Refining a nanobody against an AcrR family regulator

The target is a DNA-binding transcriptional regulator of the AcrR family, possibly just one domain of it: MKPNAEEYYNPSREYLSRLINALKEKRYSMTEISRRIGVSRGTIYNHLRDESDPRYRPHPYTLQFALEKLLGEDKSNI

The starting binder is a nanobody, numbered sequentially along its chain: QVQLVETGGGLVQAGGSLRLSCVASGGTISDYAMGWFRQAPGKERDFVAGINWSGSRTYYQDSVKGRFTISRDNAKNTVYLQMNSLKPEDTAVYYCKASTGEYPFIGSKNSVWGRGTLVTVSS

This is the structural model for those sequences.
Amino acid sequence: MKPNAEEYYNPSREYLSRLINALKEKRYSMTEISRRIGVSRGTIYNHLRDESDPRYRPHPYTLQFALEKLLGEDKSNI
Amino acid sequence: QVQLVETGGGLVQAGGSLRLSCVASGGTISDYAMGWFRQAPGKERDFVAGINWSGSRTYYQDSVKGRFTISRDNAKNTVYLQMNSLKPEDTAVYYCKASTGEYPFIGSKNSVWGRGTLVTVSS
């Protein structure tokens, strides 16, 4: 998988939530996700806030790509 | 390479139902994650519903959850989208997608797309 923000970036909170939920179904904790992608738990949670929250910001493509890459790995390969 | 053809689109009044079909040829869908996407005029193509290769996991856009149901019949090489309680905002061209990745909502260059079927929901 190659990064291409112009083609693949999806800034929606719903999309980020779907990526996180898929990782949790594979038994990743938020701590494990944070450690693997090098992004603090607090940063990830801020991008998952309700979109009406004035502190909400859409996630950057770099976070999206890291999560997509992590989903593509077999967890047993660590 | 698998080819995908969508059918079942048309004009329907709000509150109505439609069933879309996506028939594959030139290969089997049994090893693919399958999805439905839609594109309204002037908007980007947006994920609607997806199903993994075995049918054990389904995914839905929040705005369609509880109204739309994706299913697959690998023996018939077909994926379905049952659309109930249709709304004018559901008006779009609906596209079927086959992807080699596990997650039907993730974009990839290796995905195969159908040509689309138009759904128009009138108020």

Every structure and outcome here is a computer prediction, not a laboratory measurement.

Problem: Evaluate the effect of R57S+K109E on the binder's affinity for the target.

Solution: Predicted affinity falls sharply. In the starting binder, R57 in CDR2 forms a salt bridge with target E25, and K109 in CDR3 makes a backbone hydrogen bond to target Y8. Both positive charges go, and the variant cannot be placed reliably, so the cause is unclear.

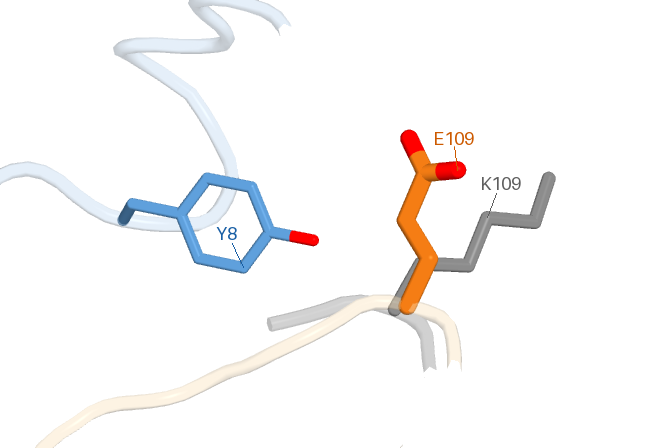
K109E overlaid on the earlier pose near target Y8, with the old side chain gray, the new one orange and target residues blue. Each close-up shows one of several predicted models, with close polar atoms joined by dashes; the text follows the consensus of the predictions, so the two can differ.

Problem: Would Y103F+G107Y+K109Y make a stronger or a weaker candidate?

Solution: Much weaker, the prediction suggests. In CDR3, Y103 rests against target A22 and L71, while G107 only grazes target Y8. Removing a hydroxyl and adding two rings leaves no dependable binding position, perhaps through crowding.

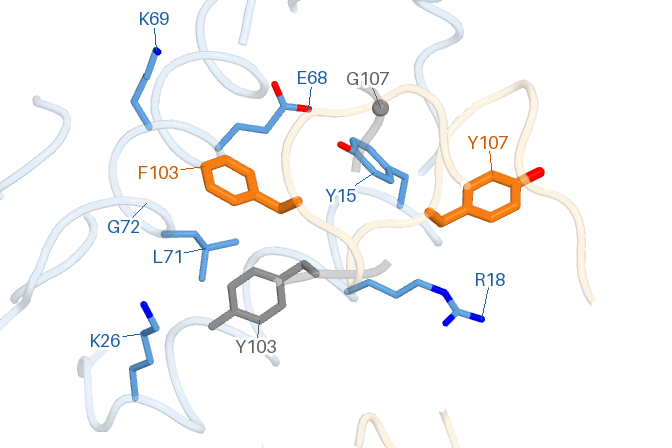
Y103F+G107Y with target Y15, R18, K26, E68 and L71.

Problem: Could R57F+I106L give the binder a tighter hold?

Solution: No, a far looser hold is predicted. Phenylalanine cannot form the salt bridge to target E25, and leucine reshapes a CDR3 side chain that fits against target L19 and E68. With the binding position uncertain, either could be responsible.

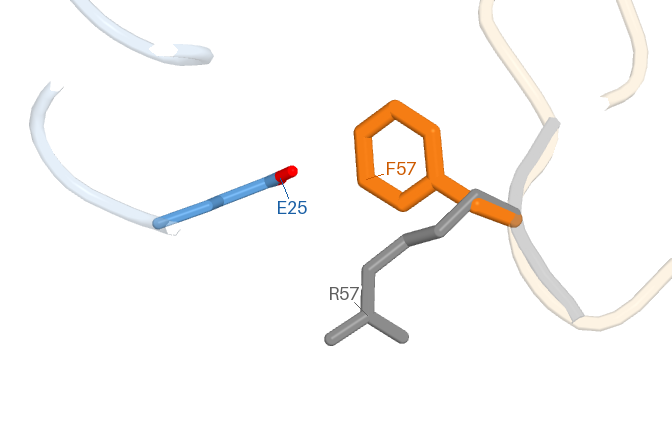
R57F overlaid on the earlier pose beside target E25.

Problem: Verdict on G107V+S111D?

Solution: Beneficial for predicted binding, and this becomes the current lead. V107 settles against target Y8, which glycine hardly reached, and binder Y103 gains contact with target K26. Position 111, also in CDR3, makes no lasting contact either way. A small hydrophobic group meeting an aromatic ring is the likelier explanation, though this trial cannot separate the replacements.

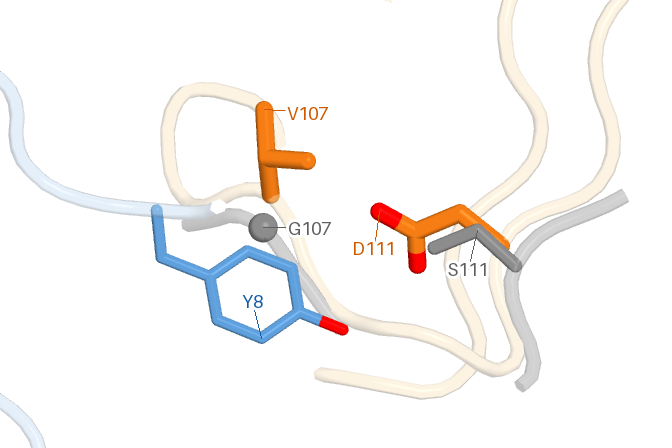
G107V+S111D with target Y8.

Problem: How does R57K+Y103F+K109E affect affinity?

Solution: Computed affinity drops steeply from the current lead. Lysine shortens the binder's reach toward target E25, position 103 loses its hydroxyl by target A22, K26 and L71, and position 109 reverses charge. No convincing complex emerges to show which matters.

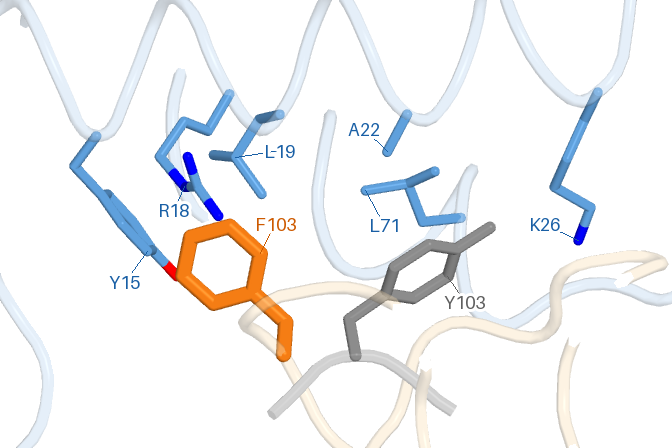
Y103F with target A22, K26 and L71.

Problem: Is the I106L+S108V variant a stronger or a weaker candidate?

Solution: Far weaker, as modelled. L106 keeps target E68 but loses L19, and V108 merely brushes target Y8, as serine did. The binder also loses the salt bridge from E102 to target K26, plus the contacts of Y103 with target K26 and F105 with target Y15. Isoleucine's branching may help seat the whole CDR3 loop, although valine could also be disturbing it.

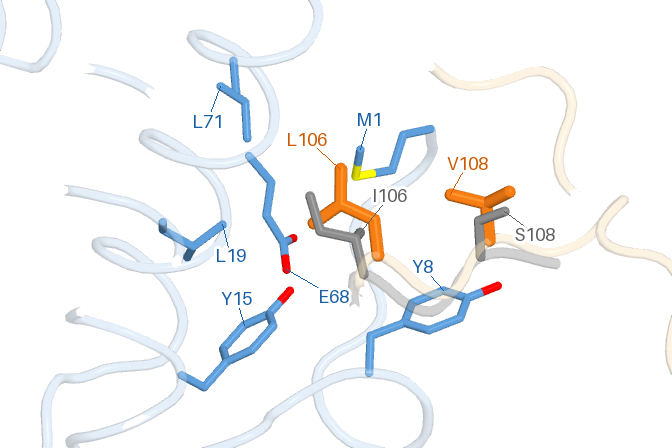
I106L+S108V with target Y8, Y15, L19 and E68.

Problem: Could Y103N+F105Y+I106A tighten the hold?

Solution: No, the expected hold is much looser. Binder Y103 and I106 shrink, while F105, which lies against target Y15 and R18, gains a hydroxyl. The binder finds no clear placement, plausibly because so much nonpolar surface is gone.

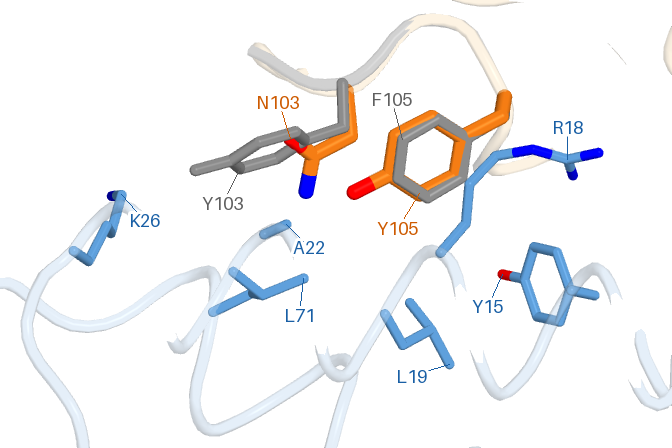
F105Y+Y103N overlaid on the earlier pose with target Y15, R18, A22 and L71.

Problem: Verdict on E102W+Y103D+K109W?

Solution: Strongly detrimental in the prediction, with no trustworthy pose. W102 cannot form a salt bridge with target K26, and D103 puts a charge where a ring met nonpolar target A22 and L71. The part played by the bulky W109 is unknown.

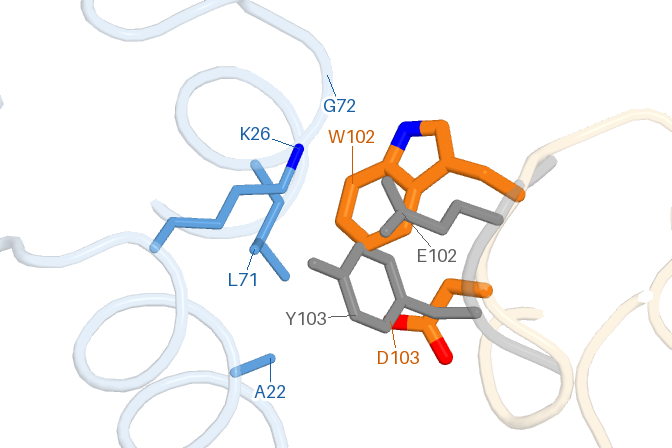
E102W+Y103D overlaid on the earlier pose with target A22, K26 and L71.

Problem: Evaluate the effect of Y103S+F105W+S108M on affinity.

Solution: Predicted affinity decreases greatly. Serine removes the ring by target A22, K26 and L71, tryptophan enlarges the one by target Y15 and R18, and methionine adds length near target Y8. The pose is unresolved, but a gap beside an overfilled spot could explain the loss.

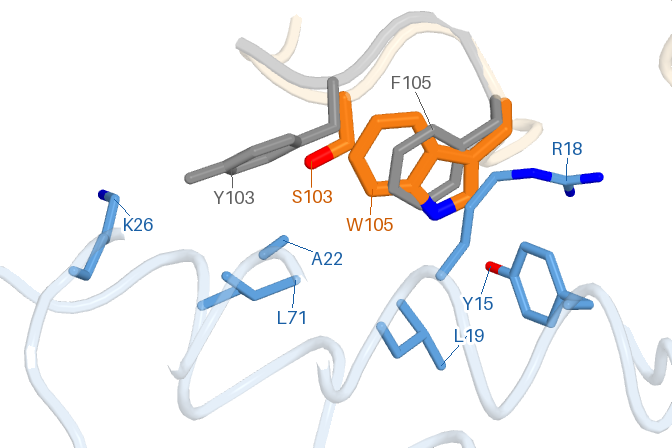
F105W+Y103S overlaid on the earlier pose with target Y15, R18, A22 and L71.

Problem: Would Y59F+E102K+F105L be a stronger or a weaker candidate?

Solution: Much weaker, it seems from the model, which cannot settle on a complex. Binder Y59 in CDR2 has no lasting target contact to lose. Likelier causes are K102, which could repel target K26, and L105, which offers target Y15 and R18 no flat ring.

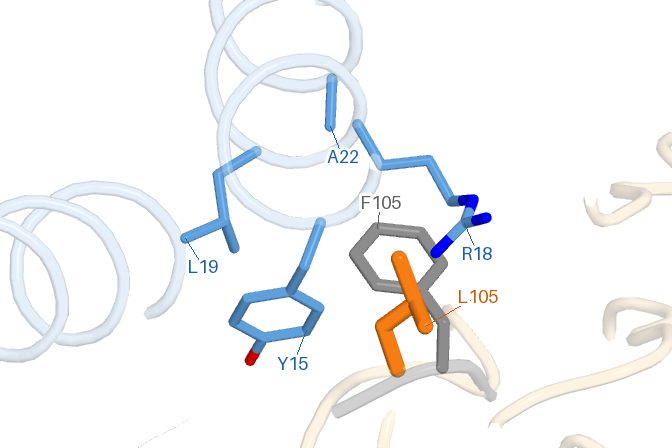
F105L overlaid on the earlier pose with target Y15, R18, L19 and A22.

Problem: Could E102Y+Y103D give a tighter hold?

Solution: No, a far looser one is computed, with no reliable placement. The binder's acid and ring roughly trade places. This suggests that order matters, with the acid at 102 meeting target K26 and the ring at 103 covering target A22 and L71.

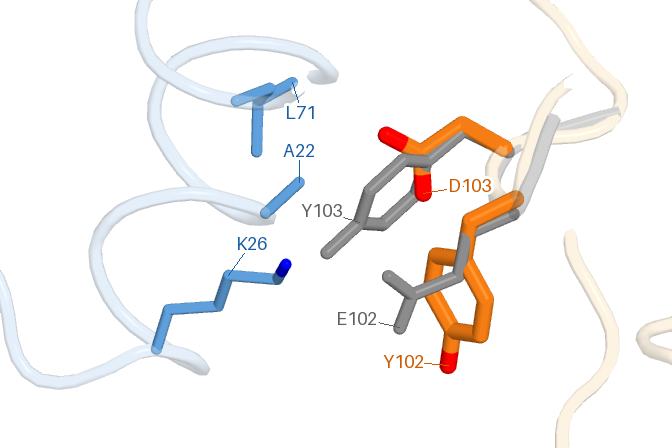
E102Y+Y103D overlaid on the earlier pose with target A22, K26 and L71.

Problem: Verdict on I106A+D111S?

Solution: Heavily detrimental to predicted binding, and the pose becomes uncertain. Position 111 has no steady target contact and simply regains its original serine. Suspicion falls on alanine, probably too short to fill the space by target L19 and E68.

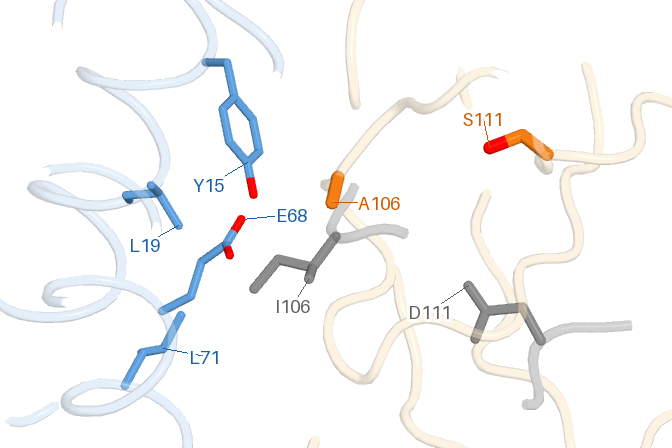
I106A+D111S with target Y15, L19, E68 and L71.

Problem: What does E102L+F105Y do to affinity?

Solution: Modelled affinity falls a long way, with no firm binding position. Leucine cannot pair with the charge of target K26, and tyrosine brings a hydroxyl to the ring by target Y15 and R18. Either might be costly.

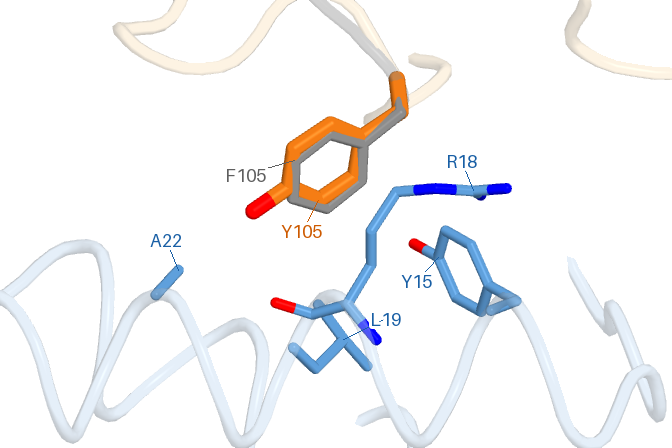
F105Y overlaid on the earlier pose with target Y15, R18, L19 and A22.

Problem: Would S108D+K109F make a stronger or a weaker candidate?

Solution: Far weaker, by prediction. The binder shifts, and neither new residue keeps a steady target contact. The light touch from 108 and the backbone hydrogen bond from 109, both to target Y8, disappear, as does binder Y103's contact with target K26. These side chains may alter how the loop sits.

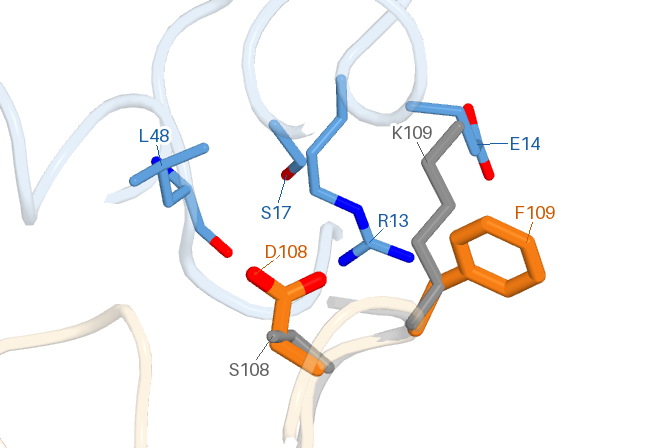
S108D+K109F near target R13, E14, S17 and L48, with the old binder overlaid on the new pose.

Problem: Could R57M+Y59L+Y103R strengthen the hold?

Solution: No, a much looser hold is expected, and no pose is convincing. M57 gives up the salt bridge to target E25, and position 59 has no steady contact to forfeit. R103 may be a poor match for positive target K26 and nonpolar A22 and L71.

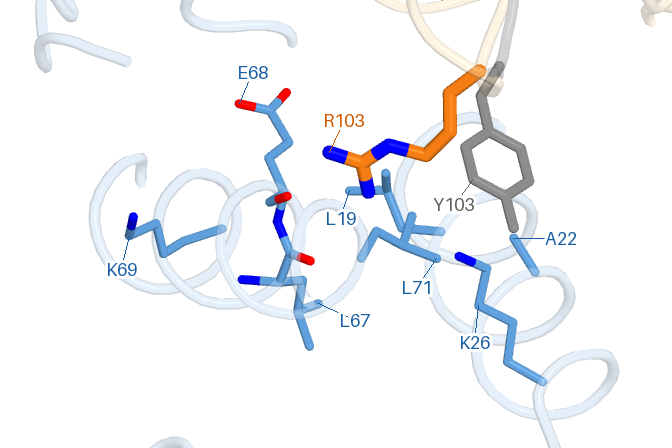
Y103R overlaid on the earlier pose with target A22, K26, E68 and L71.

Problem: Verdict on R57S+K109E+D111S?

Solution: Beneficial, as predicted, and this becomes the current lead. S57 abandons the salt bridge to target E25, and S111 stays clear of the target. E109 keeps the backbone hydrogen bond to target Y8, lies against target M1 and K2, and hydrogen-bonds to K2's backbone. An acid plausibly suits this positively charged end of the target.

This variant differs from the one in the first trial only by V107. The valine therefore makes the difference between them, perhaps by steadying the loop against target Y8.

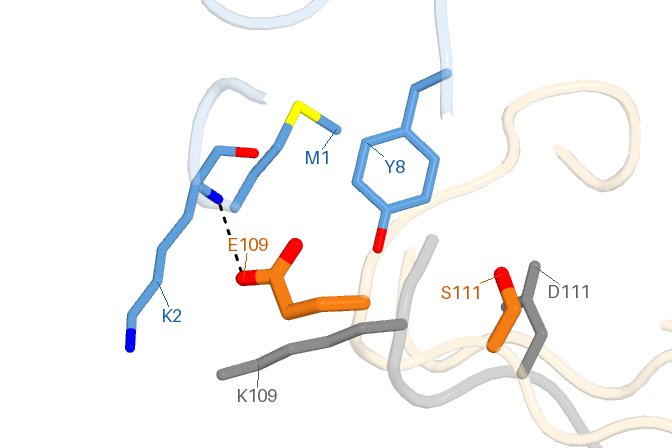
K109E+D111S with target M1, K2 and Y8.

Problem: Evaluate the effect of F105Q+I106R+S108I on affinity.

Solution: Predicted affinity plunges relative to the current lead. Polar side chains replace the hydrophobic pair touching target Y15, R18, L19 and E68, while isoleucine adds bulk where serine skims target M1 and Y8. No dependable complex results, probably reflecting the lost nonpolar fit.

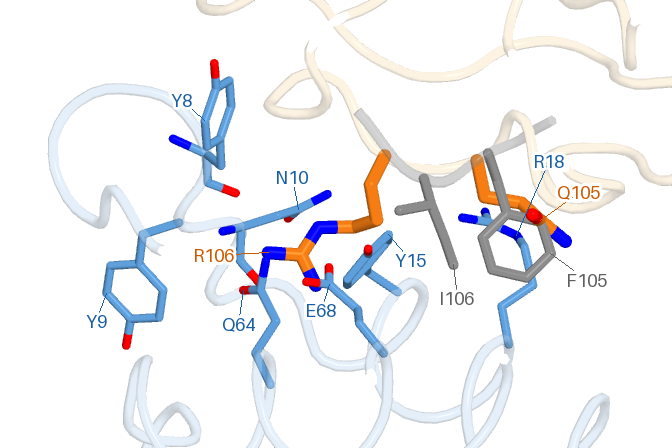
I106R+F105Q overlaid on the earlier pose with target Y8, Y15, R18 and E68.

Problem: Would Y103W+F105T be a stronger or a weaker candidate?

Solution: Much weaker, the model indicates, with the placement in doubt. Tryptophan may be too large by target A22, K26 and L71, and threonine too small to cover target Y15 and R18.

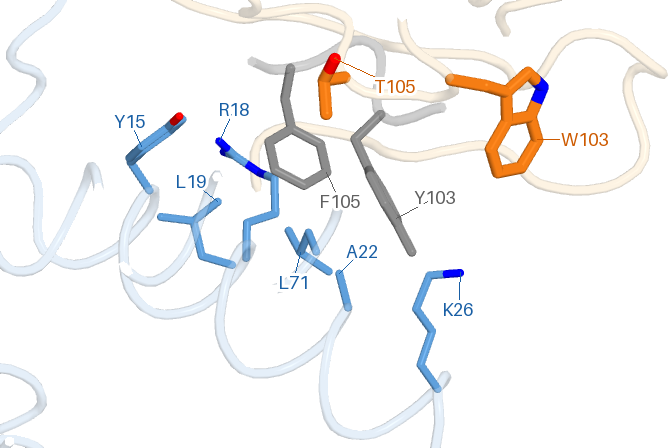
Y103W+F105T overlaid on the earlier pose with target Y15, R18, A22, K26 and L71.

The best design overall carries R57S+G107V+K109E. It has a confidently modelled interface and far better predicted binding than the start.

Its sequence is: QVQLVETGGGLVQAGGSLRLSCVASGGTISDYAMGWFRQAPGKERDFVAGINWSGSSTYYQDSVKGRFTISRDNAKNTVYLQMNSLKPEDTAVYYCKASTGEYPFIVSENSVWGRGTLVTVSS

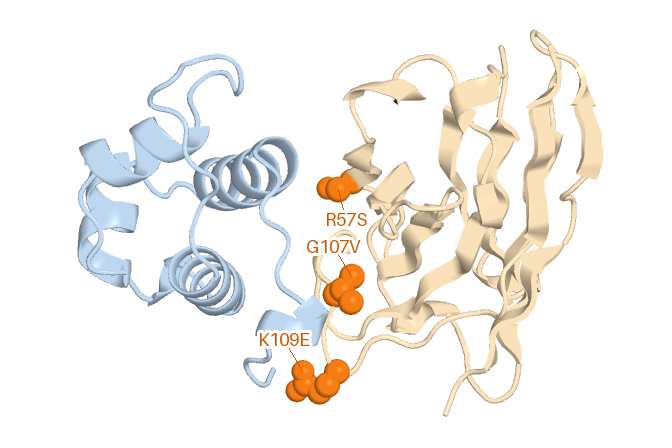
The final complex, with the target pale blue, the binder pale orange and the side chains that differ from the start as orange spheres.

The predictions favor a CDR3 fitted closely to the target's helices. That means an acid at 102 for target K26, tyrosine at 103 for target A22, K26 and L71, phenylalanine at 105 for target Y15 and R18, and isoleucine at 106 for target L19 and E68. They also favor valine at 107 against target Y8 and, alongside it, glutamate at 109 reaching target M1 and K2. In the framework, F47 meets target R18 and D62 makes a backbone hydrogen bond to target E14 despite their like charges, though neither was varied. The salt bridge from binder position 57 is dispensable in the final design.

The predictions argue against replacing binder residues 102, 103, 105 or 106, even conservatively, against enlarging S108, and against aromatic rings at 109. All of these changes came in combinations, so their individual costs remain inferences.